The binder covers a largely hydrophobic surface on an Rrf2 family transcriptional regulator from Bacteroidota, formed by the target's N-terminus, several helices and the loops beside them. It meets this surface mainly through its first two helices and the loop before them. The structures here are computed, and so is every verdict on binding; none comes from an experiment.

Target sequence: MLSKAAEYAIRSMVYIWMMNQQGTRPGYRTIATEVGSPEHFTAKVLQTMTRYNLVKAGKGRGGGFYFENPEEELPVFEIIKAIDGEKFFSSCAFGFENCNCSNPCPMHDEFKLVRDNFSEMVFKITVQSMAAKIIDGTASLNQKLNATI

Starting binder: GKKPPDYGSREFSLKEFKELWENFKLLIAGVKFLLKRGEIKKAKILLRKFFEILQSGKIISEEEFKEIIEEVINN

Each candidate is made by editing the running best binder and is compared with it.

Before I order E16A, tell me: does it hurt binding?

Prediction: Yes, binding suffers. In the binder's first helix, E16 forms a salt bridge with target K133. Alanine makes no steady contact, so losing that charge pair is the likely cost.

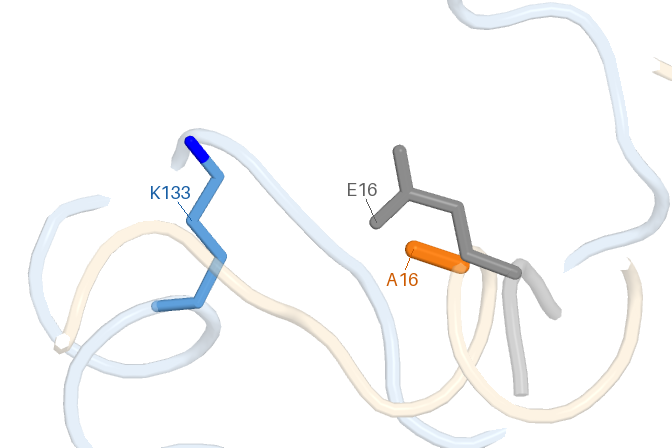
E16A beside target K133, with the old side chain gray, the new one orange and target residues blue. These views use one predicted model apiece and draw its polar contacts as dashes; the text goes by what most predictions agree on, which may be fewer bonds.

Should I expect L54R to leave binding intact, or change it?

Prediction: Change it, for the worse. L54, in the second helix, lies against target N117 and F118. Arginine leaves both for M121, perhaps because it is too long for the space leucine fills.

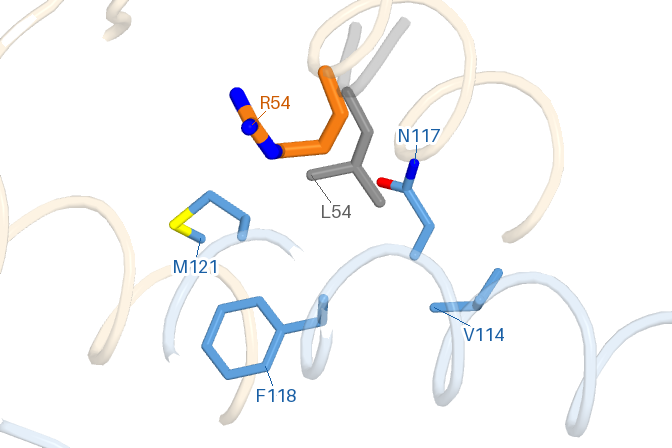
L54R with target N117, F118 and M121.

If you tried I40L, A43Y and K44E together, what would you anticipate?

Prediction: A decline. In the second helix, L40 gives up a faint contact with target M107, while Y43 adds a hydrogen bond to that residue's backbone. E44 replaces a salt bridge to target E110 with neighbouring negative charges. Repulsion is plausible, but the edits cannot be judged separately.

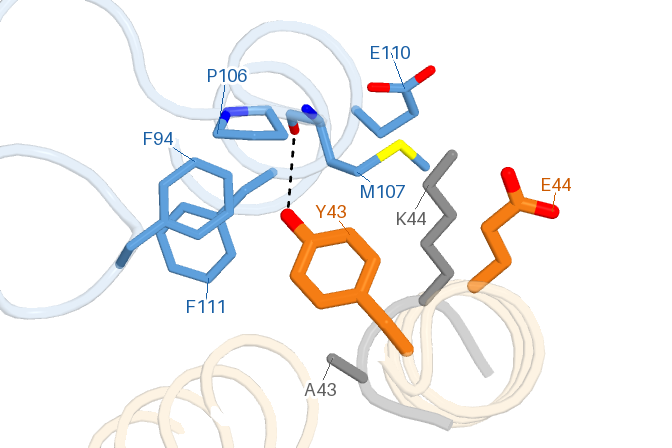
K44E and A43Y near target M107 and E110.

Does W21S make this binder stickier?

Prediction: No, less sticky. From the first helix, W21 nestles among target L2, I80, F89 and F118. Serine reaches only L2, probably leaving a hydrophobic hollow unfilled.

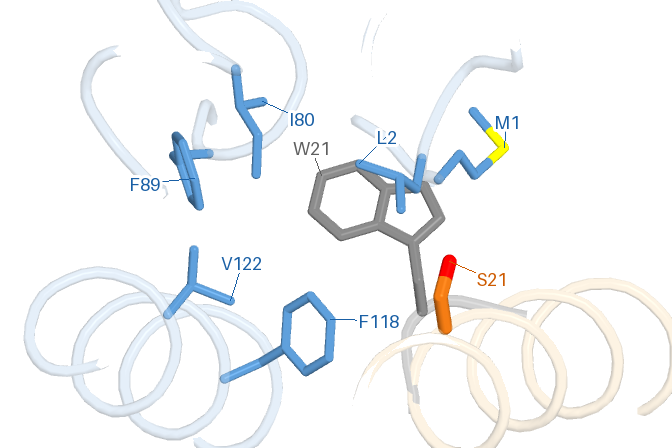
W21S among target L2, I80, F89 and F118.

Before I commit to L54Y, does it hurt binding?

Prediction: Yes, it does. Like arginine, tyrosine trades target N117 and F118 for M121. The two side chains differ in chemistry but are both large, which points to size as the difficulty.

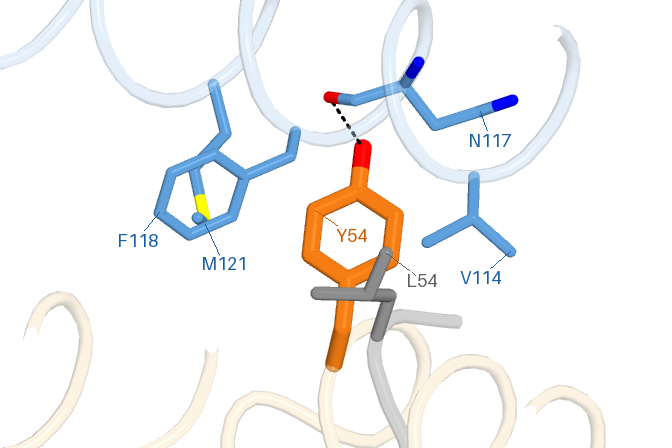
L54Y with target N117, F118 and M121.

Should I expect K25V to preserve binding, or alter it?

Prediction: Alter it, for the better. This first-helix position moves from target F88 to M1. An uncharged side chain may suit these nonpolar neighbours better than lysine does. K25V joins the running best.

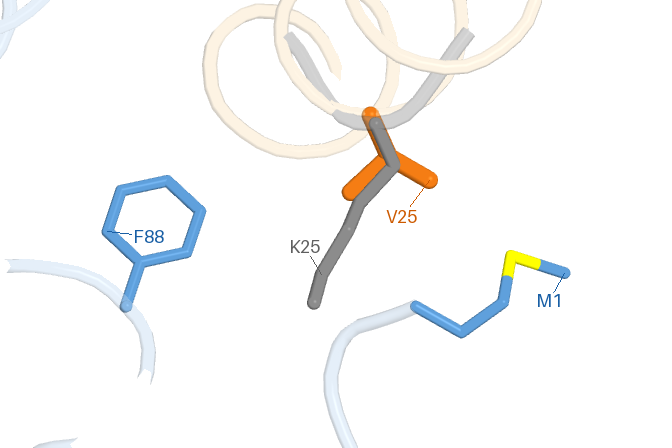
K25V with target M1 and F88.

What would you anticipate from L14V?

Prediction: Essentially no change. At the start of the first helix, valine retains leucine's contacts with target I10, R11 and M130, so a smaller hydrophobic group seems sufficient. The running best keeps leucine.

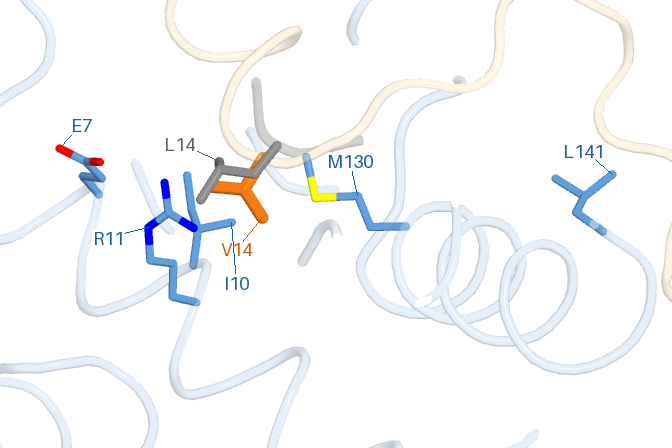
L14V near target I10, R11 and M130.

Do E11F, L14F and I40R together make the binder stickier?

Prediction: Yes, stickier. In the binder's leading loop, F11 keeps a backbone hydrogen bond to target K133, adds packing against S129 and removes a negative charge near D136. F14 extends leucine's contacts to target L2 and E7, while R40, like isoleucine, only grazes M107. Broader packing and less repulsion could both contribute, though no edit can be credited alone. All three carry forward.

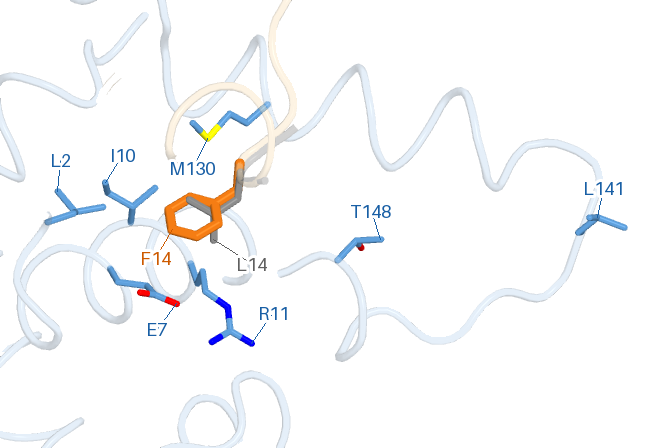
L14F among target L2, E7, I10, R11 and M130.

Before L27T goes on the order sheet, does it hurt binding?

Prediction: Yes, binding weakens. L27 only brushes target V114, and threonine makes no steady contact. So small a loss hardly explains the result; threonine's lower helix propensity may unsettle the first helix.

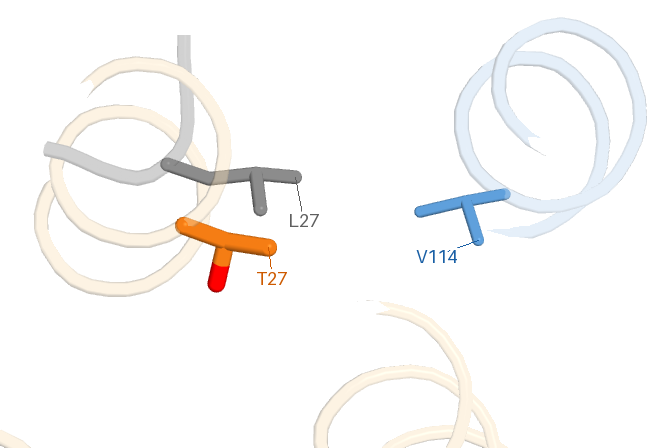
L27T near target V114.

Will G8D leave binding intact, or change it?

Prediction: Leave it intact. Glycine in the leading loop has no steady partner. Aspartate comes just within reach of target K124 without forming a salt bridge, and the edit is set aside.

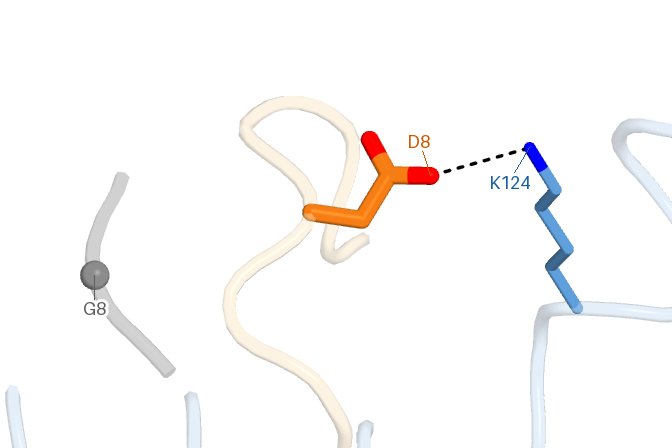
G8D near target K124, with the old binder overlaid on the new pose.

If you tried E22P, what outcome would you expect?

Prediction: A steep decline. E22 rests against target M1 and hydrogen-bonds to the backbone of L2. Proline loses that bond and scarcely reaches M1. The binder also shifts on the target, and its F11 loses the backbone bond to K133. Lacking an amide hydrogen, proline probably distorts the first helix.

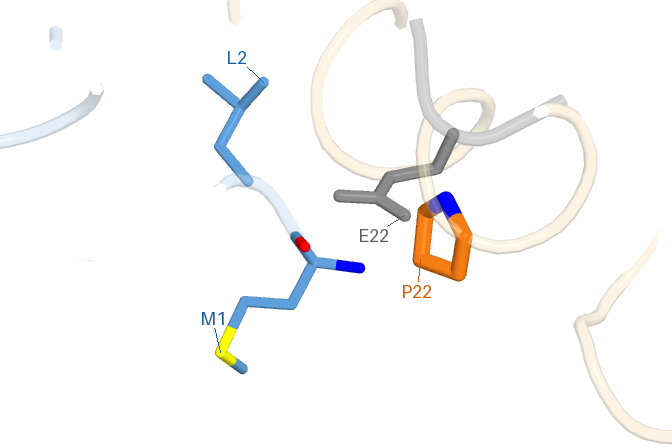
E22P beside target M1 and L2.

Does E22N make the binder stickier?

Prediction: Yes, it does. Asparagine preserves both the packing on target M1 and the hydrogen bond to L2's backbone, and binder R40 gains contact with target P106. The contacts at position 22 do not explain the gain, though a neutral amide may be easier to bury than a charge. E22N enters the running best.

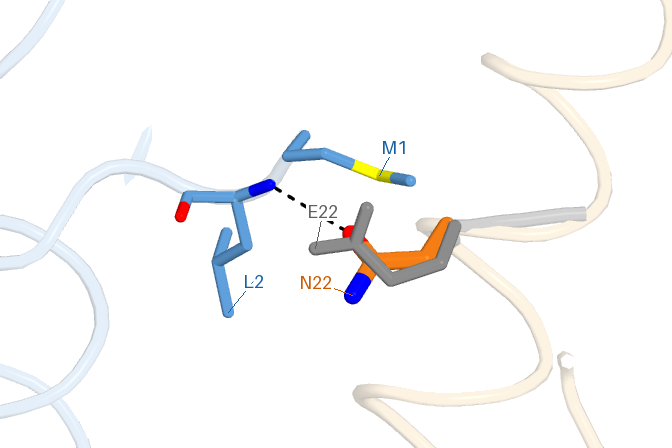
E22N beside target M1 and L2.

Before I order L54Q, will binding suffer?

Prediction: No, it is essentially neutral. Glutamine leaves target N117 and F118, but lies against V114 and hydrogen-bonds to its backbone. Smaller than arginine or tyrosine, it may fit well enough for that bond to offset the lost packing. Leucine stays.

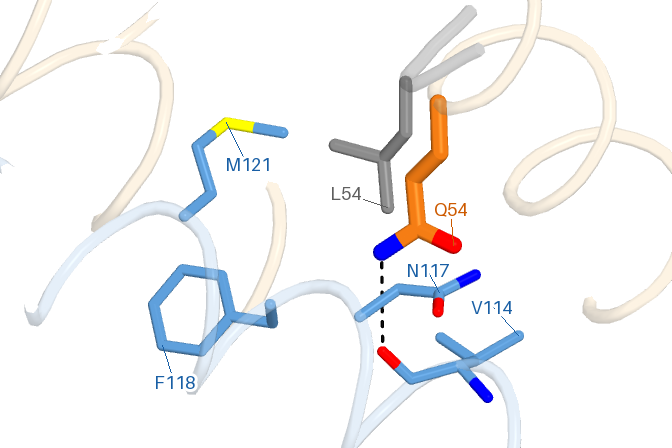
L54Q with target V114, N117 and F118.

Should I expect V31I to change binding?

Prediction: No, it leaves binding intact. V31, in the first helix, makes only glancing contact with target F96, and isoleucine has no steady partner. Little seems to depend on that contact, and valine remains.

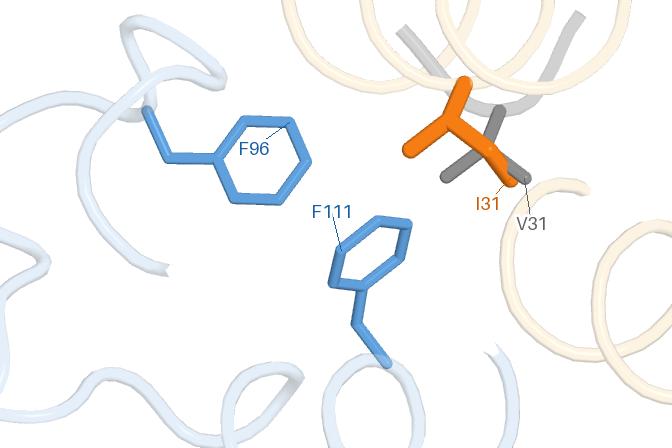
V31I near target F96 and F111.

What would you anticipate from combining I28K, V31I and F50G?

Prediction: Weaker binding. In the first helix, K28 keeps contact with target F94, adds F88 and hydrogen-bonds to A93's backbone, while I31 meets F111. In the second, G50 loses phenylalanine's packing on target V114 and F118. That gap is a likely culprit, but only V31I has been tried alone.

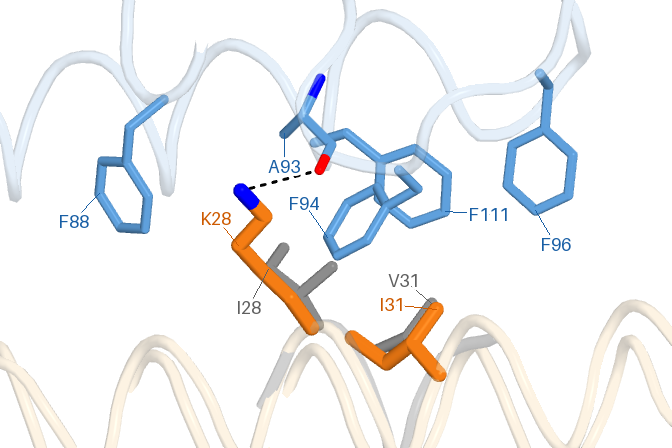
I28K and V31I near target F88, A93, F94 and F111.

Does V25Y make the binder stickier?

Prediction: No, about equally sticky. Tyrosine holds on to target M1 and also reaches F88. Being uncharged may matter more here than size, and the running best keeps valine.

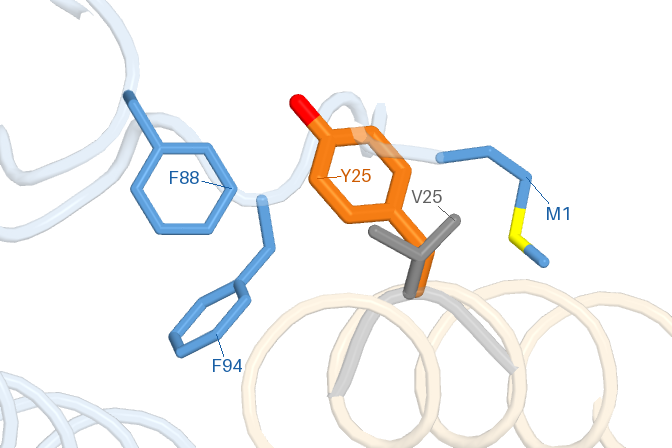
V25Y with target M1 and F88.

Before I add K44A to the order, does it hurt binding?

Prediction: No, it makes little difference. Alanine gives up the salt bridge to target E110 and most of the contact with M107. That bridge therefore looks dispensable, and its loss alone is unlikely to explain the earlier candidate containing K44E. Lysine is retained.

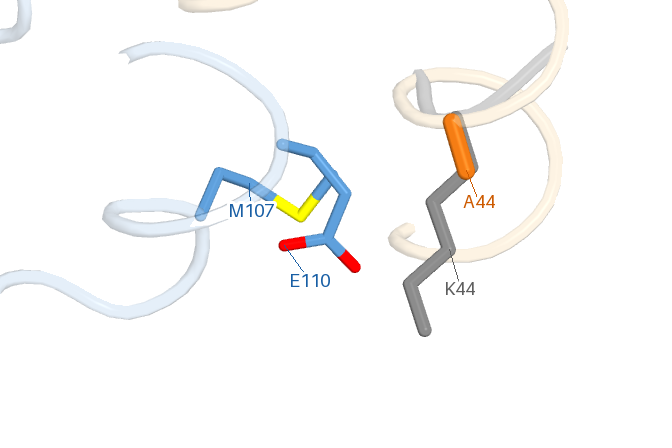
K44A near target M107 and E110.

Should I expect F14W, V31T and E62D together to leave binding intact, or change it?

Prediction: Change it, greatly for the worse. W14 keeps target L2, E7, I10 and R11 but loses M130. T31 meets target F111, and D62, in the third helix, loses a marginal contact with M1. Tryptophan may be too bulky, or threonine too polar for its surroundings; this candidate cannot separate the causes.

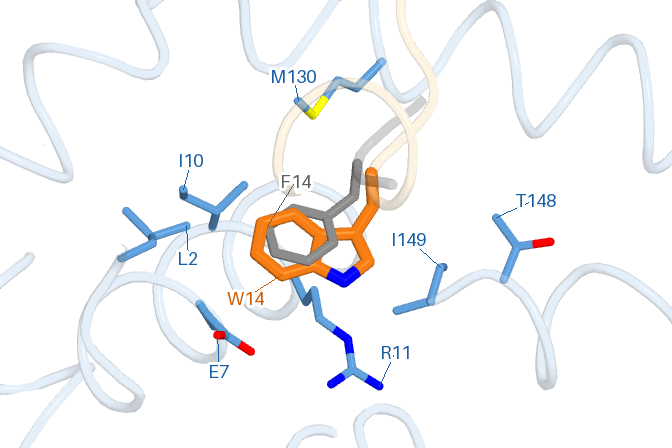
F14W among target L2, E7, I10, R11 and M130.

The best design overall carries E11F, L14F, E22N, K25V and I40R. It is predicted to bind far better than the starting binder, with a confidently modelled interface.

Final binder: GKKPPDYGSRFFSFKEFKELWNNFVLLIAGVKFLLKRGERKKAKILLRKFFEILQSGKIISEEEFKEIIEEVINN

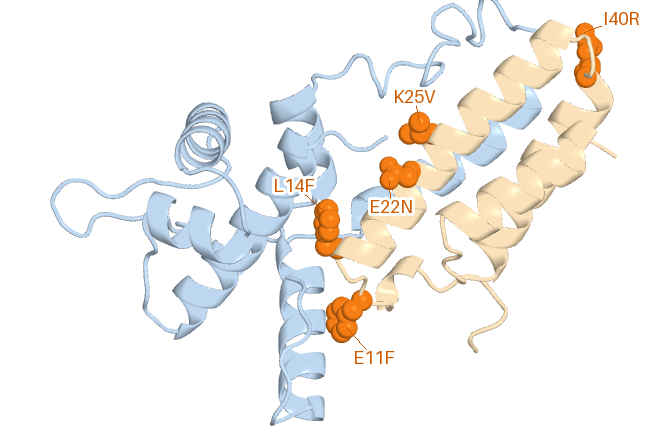
The final complex, with the target pale blue, the binder pale orange and side chains that differ from the start as orange spheres.

For this target, the predictions favor a broad hydrophobic face. Binder W21 supplies a large ring against target L2, I80, F89 and F118, with F17 packing nearby. Binder F24, L47, F50 and F51 cover the target helix bearing V114 and F118, although none is tested alone. Phenylalanines at binder positions 11 and 14 are favored as part of a group with R40, and position 25 does well with either valine or tyrosine.

The favored polar contacts are specific. Keep binder E16 paired with target K133, and use asparagine at position 22 to bond to target L2's backbone. The salt bridge from binder K44 appears optional. Position 54 suits a medium-sized side chain, leucine or glutamine.

The predictions argue against proline at binder position 22, serine at 21, threonine at 27, and arginine or tyrosine at 54. Glutamate at 44, glycine at 50 and tryptophan at 14 also call for caution, though each appears only alongside other edits.